Biochemist: The target is the cytotoxic translational repressor of a toxin-antitoxin stability system from unclassified Candidatus Nanohaloarchaea.

Target sequence: MNYSFKETAKNSLEELDVDEVKEILRLIEEMIEEGFSHPKVKMIKERNGDWVYRLKVDRENTNHRVFLDYVEGDIKILDIMHRDVAYEGKYGNG

Starting nanobody, numbered sequentially along the chain: QVQLVESGGGLVQAGGSLRLSCAASGFTISEGSNRWYRQAPGKEREWVAAITSSGGSTYYADSVKGRFTISRDNAKNTVYLQMNSLKPEDTAVYYCNVLDIYSNGSIDDYWGQGTQVTVSA

Folding the sequences together gives this model.
């Protein structure tokens, strides 16, 4: 199973502390290994009505939401946002 | 060999200014995002500032916002931290970091040796 970052998600990581980046990447790889039954993964509905997977990252110093798509065995990391702002835009209730 | 070498630290009176440099060799500094950290005696390492790999955005810790400016000169393969209105609380060893994040999620994480900044009252 391959995964890649959209440019917006990569840019979000570039603004973060190195330890936050490493923890987010570790949780993404844990999800990939366990699959979408992972306890931190949930499907949520975007504001536009489409469905997306969301991985929760809640650790001592790292509190983020990772939004991703899964198409034909490939995972695309769409956005990475701090939990406090993650649901204010397109990932809010639609 | 990949190296980051900080320079420009020293002793300065409160209210003064210093400019730190971080020169890279063995890789292109703009291939990753660039960060400055600091560590005061007896304290945890603290993130200070970041500039994106594109150079389009900069970010700062609240404690330095408005006083410090991160910048990058790609032609010189060097990142800078301009520190103005220095306070005794800014006394620390300052470290340069480059983080290159690959599309498959692997990373290269480079650190300099640090440069001492001492701000006297």
């Amino acid at each position: 199973m391959n995964y890649s970052f959209k440019e917006t998600a990569k840019n979000s990581l570039e603004e973060l502390d190195v330890d936050e980046v490493k923890e987010i990447l570790r949780l993404i790889e844990e999800m990939i290994e366990e699959g979408f039954s992972h306890p931190k993964v949930k499907m949520i509905k975007e504001r536009n009505g489409d469905w997306v997977y969301r991985l929760k990252v809640d650790r001592e110093n790292t509190n983020h939401r990772v939004f991703l798509d899964y198409v034909e065995g490939d995972i695309k990391i769409l956005d990475i946002m701090h939990r406090d702002v993650a649901y204010e835009g397109k990932y809010g209730n639609g | 060999q990949v190296q980051l070498v900080e320079s420009g630290g020293g002793l300065v009176q409160a209210g003064g200014s210093l400019r730190l440099s971080c020169a890279a060799s063995g890789f292109t500094i703009s291939e990753g995002s660039n960060r400055w950290y600091r560590q005061a005696p007896g304290k945890e390492r603290e993130w200070v500032a970041a500039i994106t790999s594109s150079g389009g955005s900069t970010y700062y810790a609240d404690s330095v916002k408005g006083r410090f400016t991160i910048s990058r000169d790609n032609a010189k393969n060097t990142v800078y931290l301009q520190m103005n209105s220095l306070k005794p609380e800014d006394t620390a060893v300052y470290y340069c970091n480059v983080l290159d994040i690959y599309s498959n999620g692997s990373i290269d994480d480079y650190w300099g040796q640090g440069t001492q900044v001492t701000v006297s009252a």

Structural biologist: Every structure and binding outcome here is computed, not measured.

Biochemist: Round one changes the nanobody's Asn34 to Ser, in CDR1, where the asparagine has no lasting target contact. Is that an improvement?

Structural biologist: Yes, a predicted improvement, so it becomes the reference, our best design so far. Serine makes no lasting contact either, so the contacts don't explain the gain.

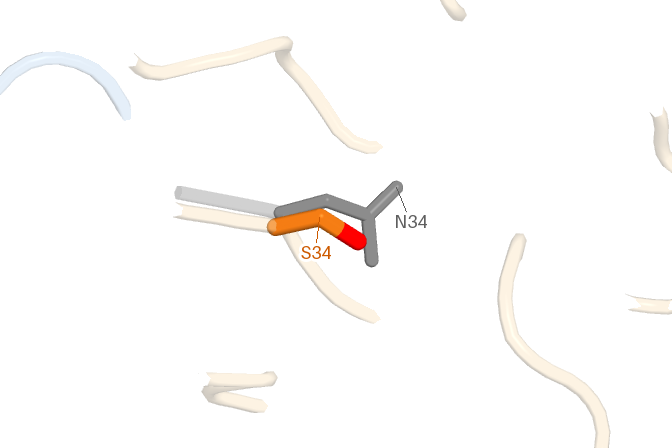
Asn34 to Ser, with no target residue near enough to draw; close-ups show old side chains in gray, new ones in orange and target residues in blue. In every panel, a dashed line is a polar contact in that particular model; some don't hold up in repeat predictions, and the text doesn't count them.

Biochemist: Next come Arg35 to Phe in CDR1 and Ser103 to Asp in CDR3. Arg35 hydrogen-bonds to the target's backbone at Leu13, Glu14 and Leu16, while Ser103 pairs backbone to backbone with target Phe5. Stronger or weaker?

Structural biologist: Far weaker in the prediction, with no reliable docking. Arginine probably caps the carbonyls at the end of a target helix, which phenylalanine cannot do, though either substitution could be responsible.

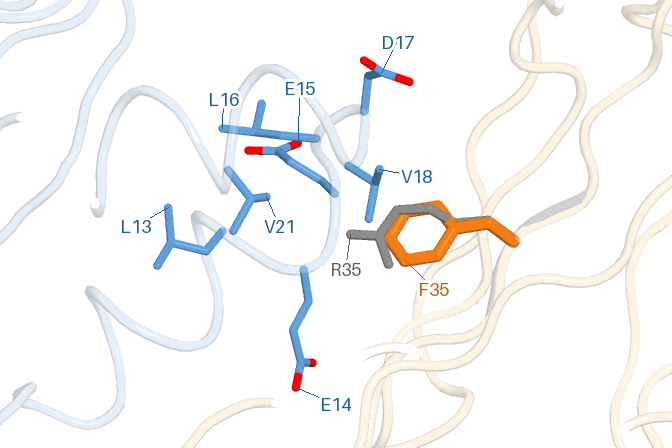
Arg35 to Phe, overlaid on the earlier design's pose, with target Leu13 through Val18 and Val21.

Biochemist: Rank Arg35 to Ile, plus Ile101 to Phe in CDR3, against the reference. Ile101 rests against target Leu13.

Structural biologist: The reference is predicted to bind far more strongly, and the variant finds no convincing position. Isoleucine cannot supply Arg35's hydrogen bonds either, but the larger residue at 101 may contribute.

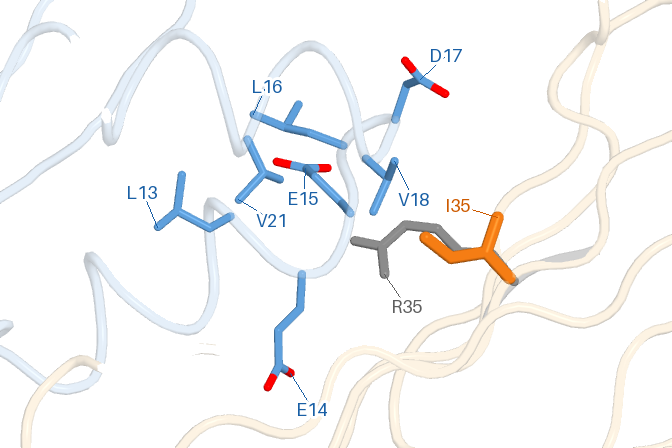
Arg35 to Ile, overlaid on the earlier design's pose, with target Leu13 through Val18 and Val21.

Biochemist: Take Tyr59 to Arg in CDR2, with Ser103 to Tyr. Tyr59 lies against target Glu15, and Ser103 has its backbone pairing. Does this help or harm?

Structural biologist: It helps predicted binding, and both substitutions enter the reference. Arg59 stays against Glu15 and adds a salt bridge. Tyr103 keeps the pairing, lies against target Phe5, Glu7 and Lys10, and hydrogen-bonds to Glu7. The nanobody's Thr52 and Ser57 also pick up target Glu14 and Glu15, respectively. Charge matching and extra buried surface are both plausible reasons, and I can't separate them.

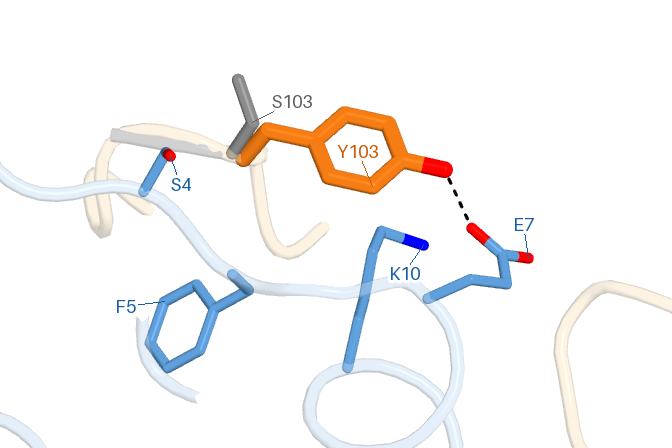
Ser103 to Tyr, with target Ser4, Phe5, Glu7 and Lys10.

Biochemist: Asp109 in CDR3 forms a salt bridge with target Lys22. Does Asp109 to Tyr improve on the reference?

Structural biologist: No, it's a large predicted step backward. Tyrosine touches Lys22 and hydrogen-bonds to it, and the nanobody's Ser33 gains a bond to target Glu14's backbone. Apparently those neutral contacts cannot replace the charge pair.

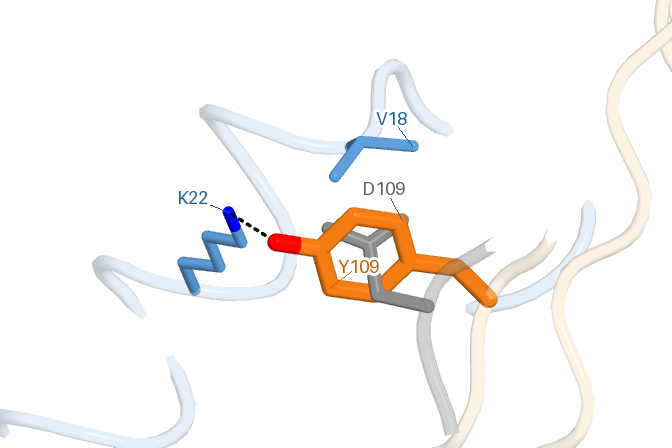
Asp109 to Tyr, with target Val18 and Lys22.

Biochemist: Would Ile101 to Phe alone, replacing that contact with target Leu13, make a stronger or weaker candidate?

Structural biologist: Weaker, the prediction suggests. The ring reaches target Phe5, Leu13, Glu14, Val21 and Leu25, but the nanobody's Tyr103 loses its backbone pairing with Phe5 and its contact with target Lys10. The extra bulk probably displaces the loop. This milder loss also suggests that replacing Arg35 contributed in round three.

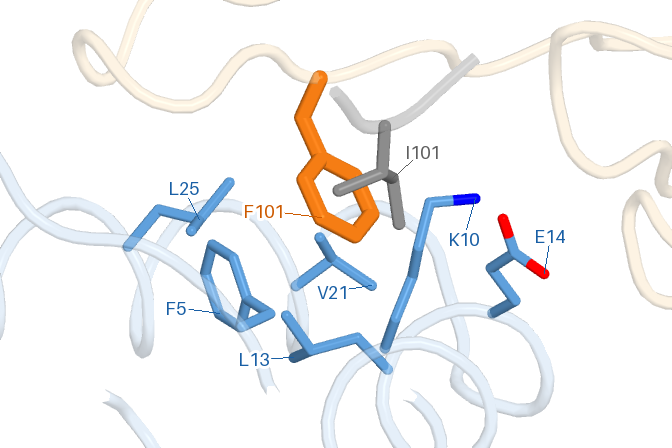
Ile101 to Phe, with target Phe5, Lys10, Leu13, Glu14, Val21 and Leu25.

Biochemist: Gly105 in CDR3 only grazes target Tyr3, Phe5 and Leu25. How does Gly105 to Asp rank?

Structural biologist: The reference binds far more strongly in the model. Aspartate contacts Tyr3 and makes a backbone hydrogen bond with it, but sits near the like-charged target Glu29. The nanobody's Tyr103 again loses its pairing and its Lys10 contact. I suspect both repulsion and a loop disturbed by losing its flexible glycine.

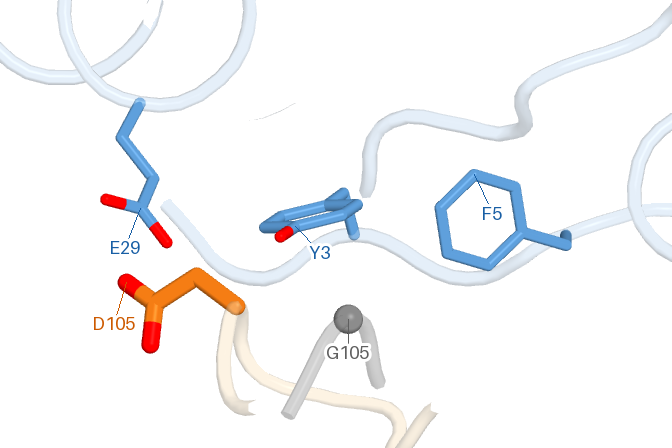
Gly105 to Asp, with target Tyr3, Phe5 and Glu29.

Biochemist: Now Thr52 to Tyr in CDR2, with Asn104 to Arg in CDR3. Thr52 sits against target Glu14, and Asn104 brushes target Tyr3. Plainly, help or harm?

Structural biologist: Great harm to predicted binding, with no dependable pose to inspect. Both replacements are larger, so crowding is possible, but I can't assign it to either.

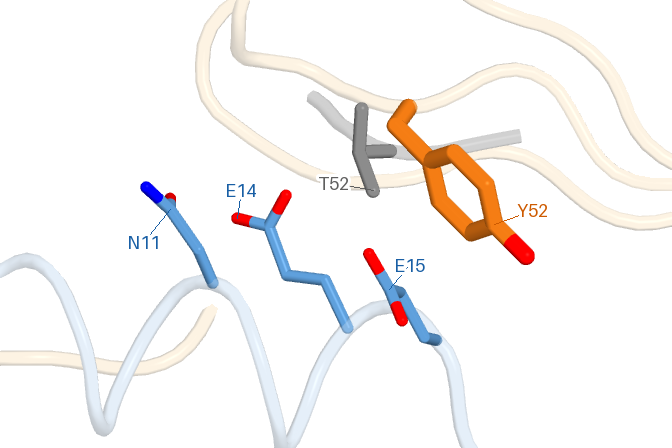
Thr52 to Tyr, with target Asn11, Glu14 and Glu15.

Biochemist: Is Thr52 to Lys with Asp109 to Tyr an improvement? These sites meet target Glu14 and Lys22, respectively.

Structural biologist: No, it's predicted to be much worse, and the placement is unreliable. Tyr109 was already very costly alone, so this says little about lysine at 52.

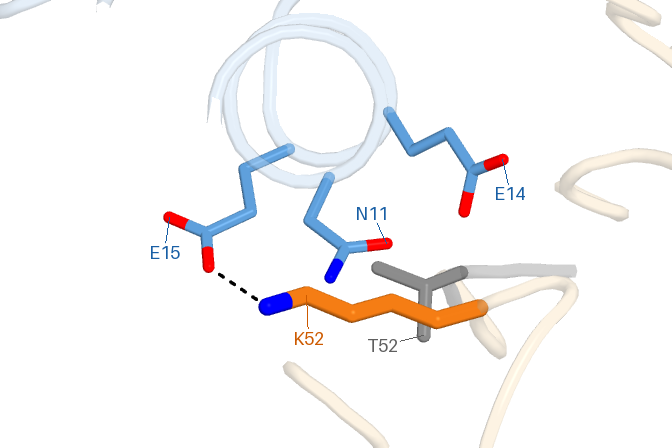
Thr52 to Lys, with target Asn11, Glu14 and Glu15.

Biochemist: Ala50 to Asn changes a CDR2 residue with no stable target contact, and Asp109 to Lys changes the partner of target Lys22. Stronger or weaker together?

Structural biologist: Much weaker, as modelled. Asn50 hydrogen-bonds to target Glu14's backbone, but Lys109 holds no contact, and the nanobody's Tyr37, Thr52 and Ser57 each lose an interaction. Putting a positive charge opposite Lys22 is the likely problem, although Asn50 may share the blame.

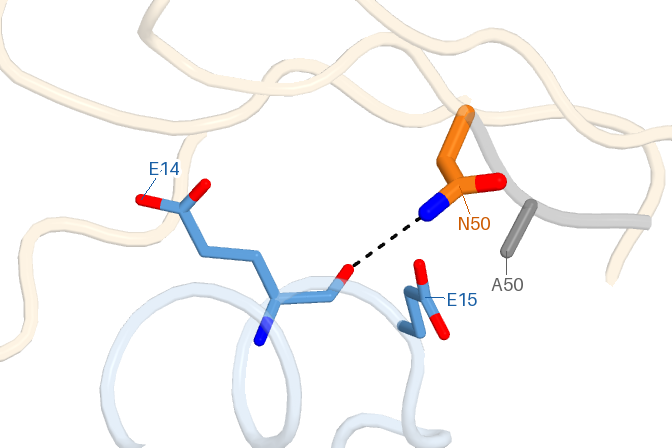
Ala50 to Asn, with target Glu14 and Glu15.

Biochemist: Rank Arg35 to His with Thr52 to Asp. In the reference, Arg35 bonds to the target's backbone at Glu14 and Leu16, and Thr52 touches Glu14.

Structural biologist: The reference is far ahead in predicted binding. His35 scarcely reaches Leu16, Asp52 sits near the negative target Glu15, and the nanobody's Tyr37 no longer rests on target Val18. Lost hydrogen bonds and repulsion could both matter.

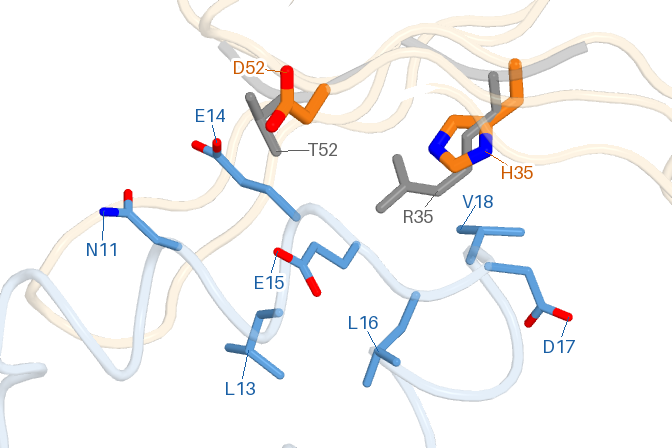
Arg35 to His and Thr52 to Asp, with target Asn11 and Leu13 through Val18.

Biochemist: And Arg35 to Lys alone, at that same backbone site? Help or harm?

Structural biologist: Neither, really. Predicted binding is about equal, so Arg35 stays. Lysine keeps the bonds to target Glu14 and Leu16, suggesting that the site wants a long, positively charged donor.

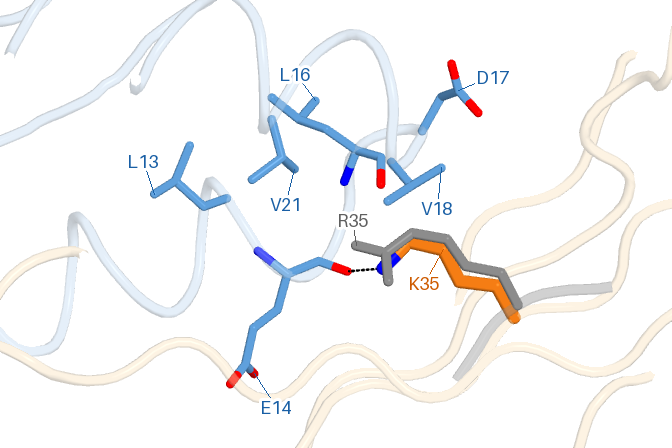
Arg35 to Lys, with target Leu13, Glu14, Leu16, Asp17, Val18 and Val21.

Biochemist: Next are Ala50 to Lys and Gly105 to Met. Ala50 has no regular partner, and Gly105 skims target Tyr3, Phe5 and Leu25. An improvement?

Structural biologist: No, a predicted step backward. Lys50 forms a salt bridge with target Glu15 and bonds to its backbone, while Met105 contacts target Tyr3, Ser4, Phe5, Ile28 and Ile77. The nanobody's Ile101 gains contacts too, though Thr52 loses target Glu14. These mostly favorable contacts don't explain the loss; giving up glycine may strain the loop.

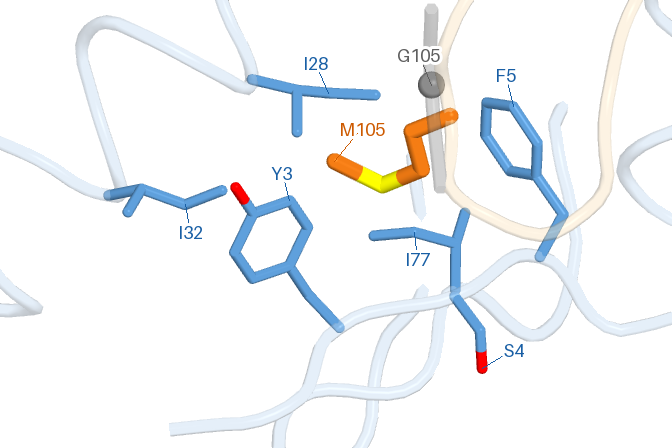
Gly105 to Met, with target Tyr3, Ser4, Phe5, Ile28, Ile32 and Ile77.

Biochemist: What about Gly32 to Ala in CDR1, with Asp109 to Glu? Gly32 has no persistent target contact, and Asp109 pairs with target Lys22. Stronger or weaker?

Structural biologist: Stronger, by prediction, and both join the reference. Glu109 keeps the salt bridge, Ala32 still has no steady partner, and the nanobody's Ile101 gains contact with target Glu14. The longer acid might reach Lys22 more comfortably, or alanine might stiffen CDR1; neither is tested alone.

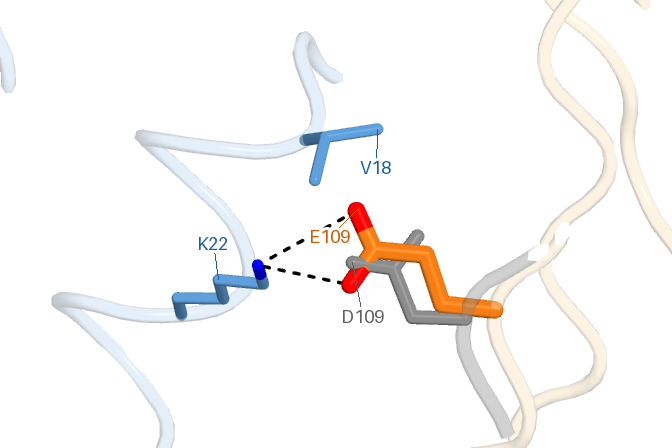
Asp109 to Glu, with target Val18 and Lys22.

Biochemist: Ser57 in CDR2 touches and hydrogen-bonds to target Glu15. Where does Ser57 to Gly rank?

Structural biologist: They look equivalent in predicted binding, so Ser57 stays. Glycine hardly meets Glu15, and the nanobody's Arg59 trades its salt bridge for a bond to that residue's backbone. This patch seems to tolerate more than one arrangement.

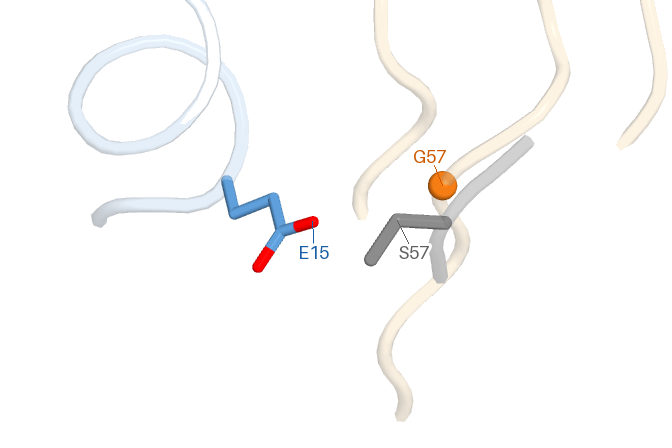
Ser57 to Gly, with target Glu15.

Biochemist: Consider Gly55 to Asp in CDR2, with Tyr102 to Asp in CDR3. Gly55 has no lasting target contact, and Tyr102 just brushes target Phe5. Help or harm?

Structural biologist: They harm predicted binding. Neither aspartate gains a partner. The nanobody's Ser54 bonds to target Asn11, while Ser57 lets go of target Glu15, a loss tolerated in the previous round. Added negative charge near an acidic surface may be responsible, but the contacts don't settle it.

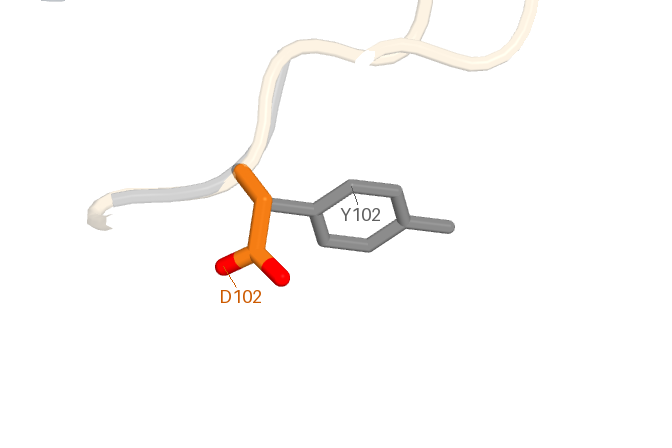
Tyr102 to Asp, with no target residue near enough to draw.

Biochemist: Which design is best overall?

Structural biologist: The one from round fourteen, carrying Gly32 to Ala, Asn34 to Ser, Tyr59 to Arg, Ser103 to Tyr and Asp109 to Glu. It is predicted to bind far better than the start, with a confidently modelled interface.

Its sequence: QVQLVESGGGLVQAGGSLRLSCAASGFTISEASSRWYRQAPGKEREWVAAITSSGGSTRYADSVKGRFTISRDNAKNTVYLQMNSLKPEDTAVYYCNVLDIYYNGSIDEYWGQGTQVTVSA

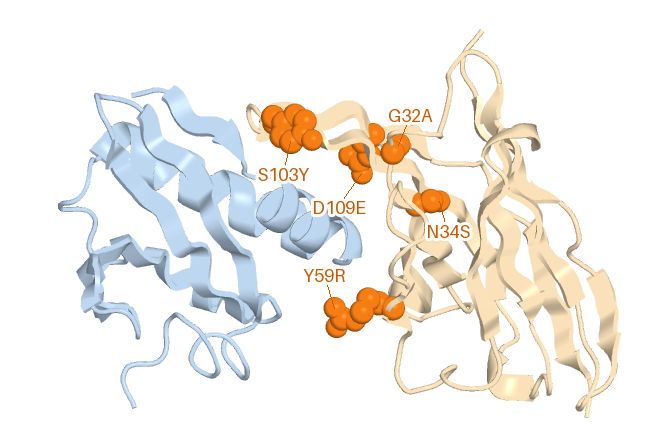
The whole final complex, with the target pale blue, the nanobody pale orange and side chains that differ from the start as orange spheres.

Biochemist: So what does this target want from a binder?

Structural biologist: The predictions favor a long, positive donor at nanobody position 35, arginine or lysine, for the target's backbone around Glu14 and Leu16. They also favor an acid at 109 facing target Lys22. In CDR3, the preferred design has a moderately sized hydrophobic Ile101 against target Leu13, a flexible Gly105, and Tyr103 pairing with target Phe5's backbone while covering Glu7 and Lys10.

Nanobody Arg59 complements target Glu15, although that salt bridge appears dispensable. Framework Tyr37 and Trp47 meet target Asp17, Ser53 bonds to target Glu14, and Leu99 and Ile107 rest on target Val21 and Lys22, but none of these five is varied here.

The predictions discourage losing the charge at 109, adding bulk at 101 and putting acids near target Glu29 or, less certainly, Glu15. Extra contacts don't appear to compensate when the backbone pairing with Phe5 or the salt bridge to Lys22 is lost.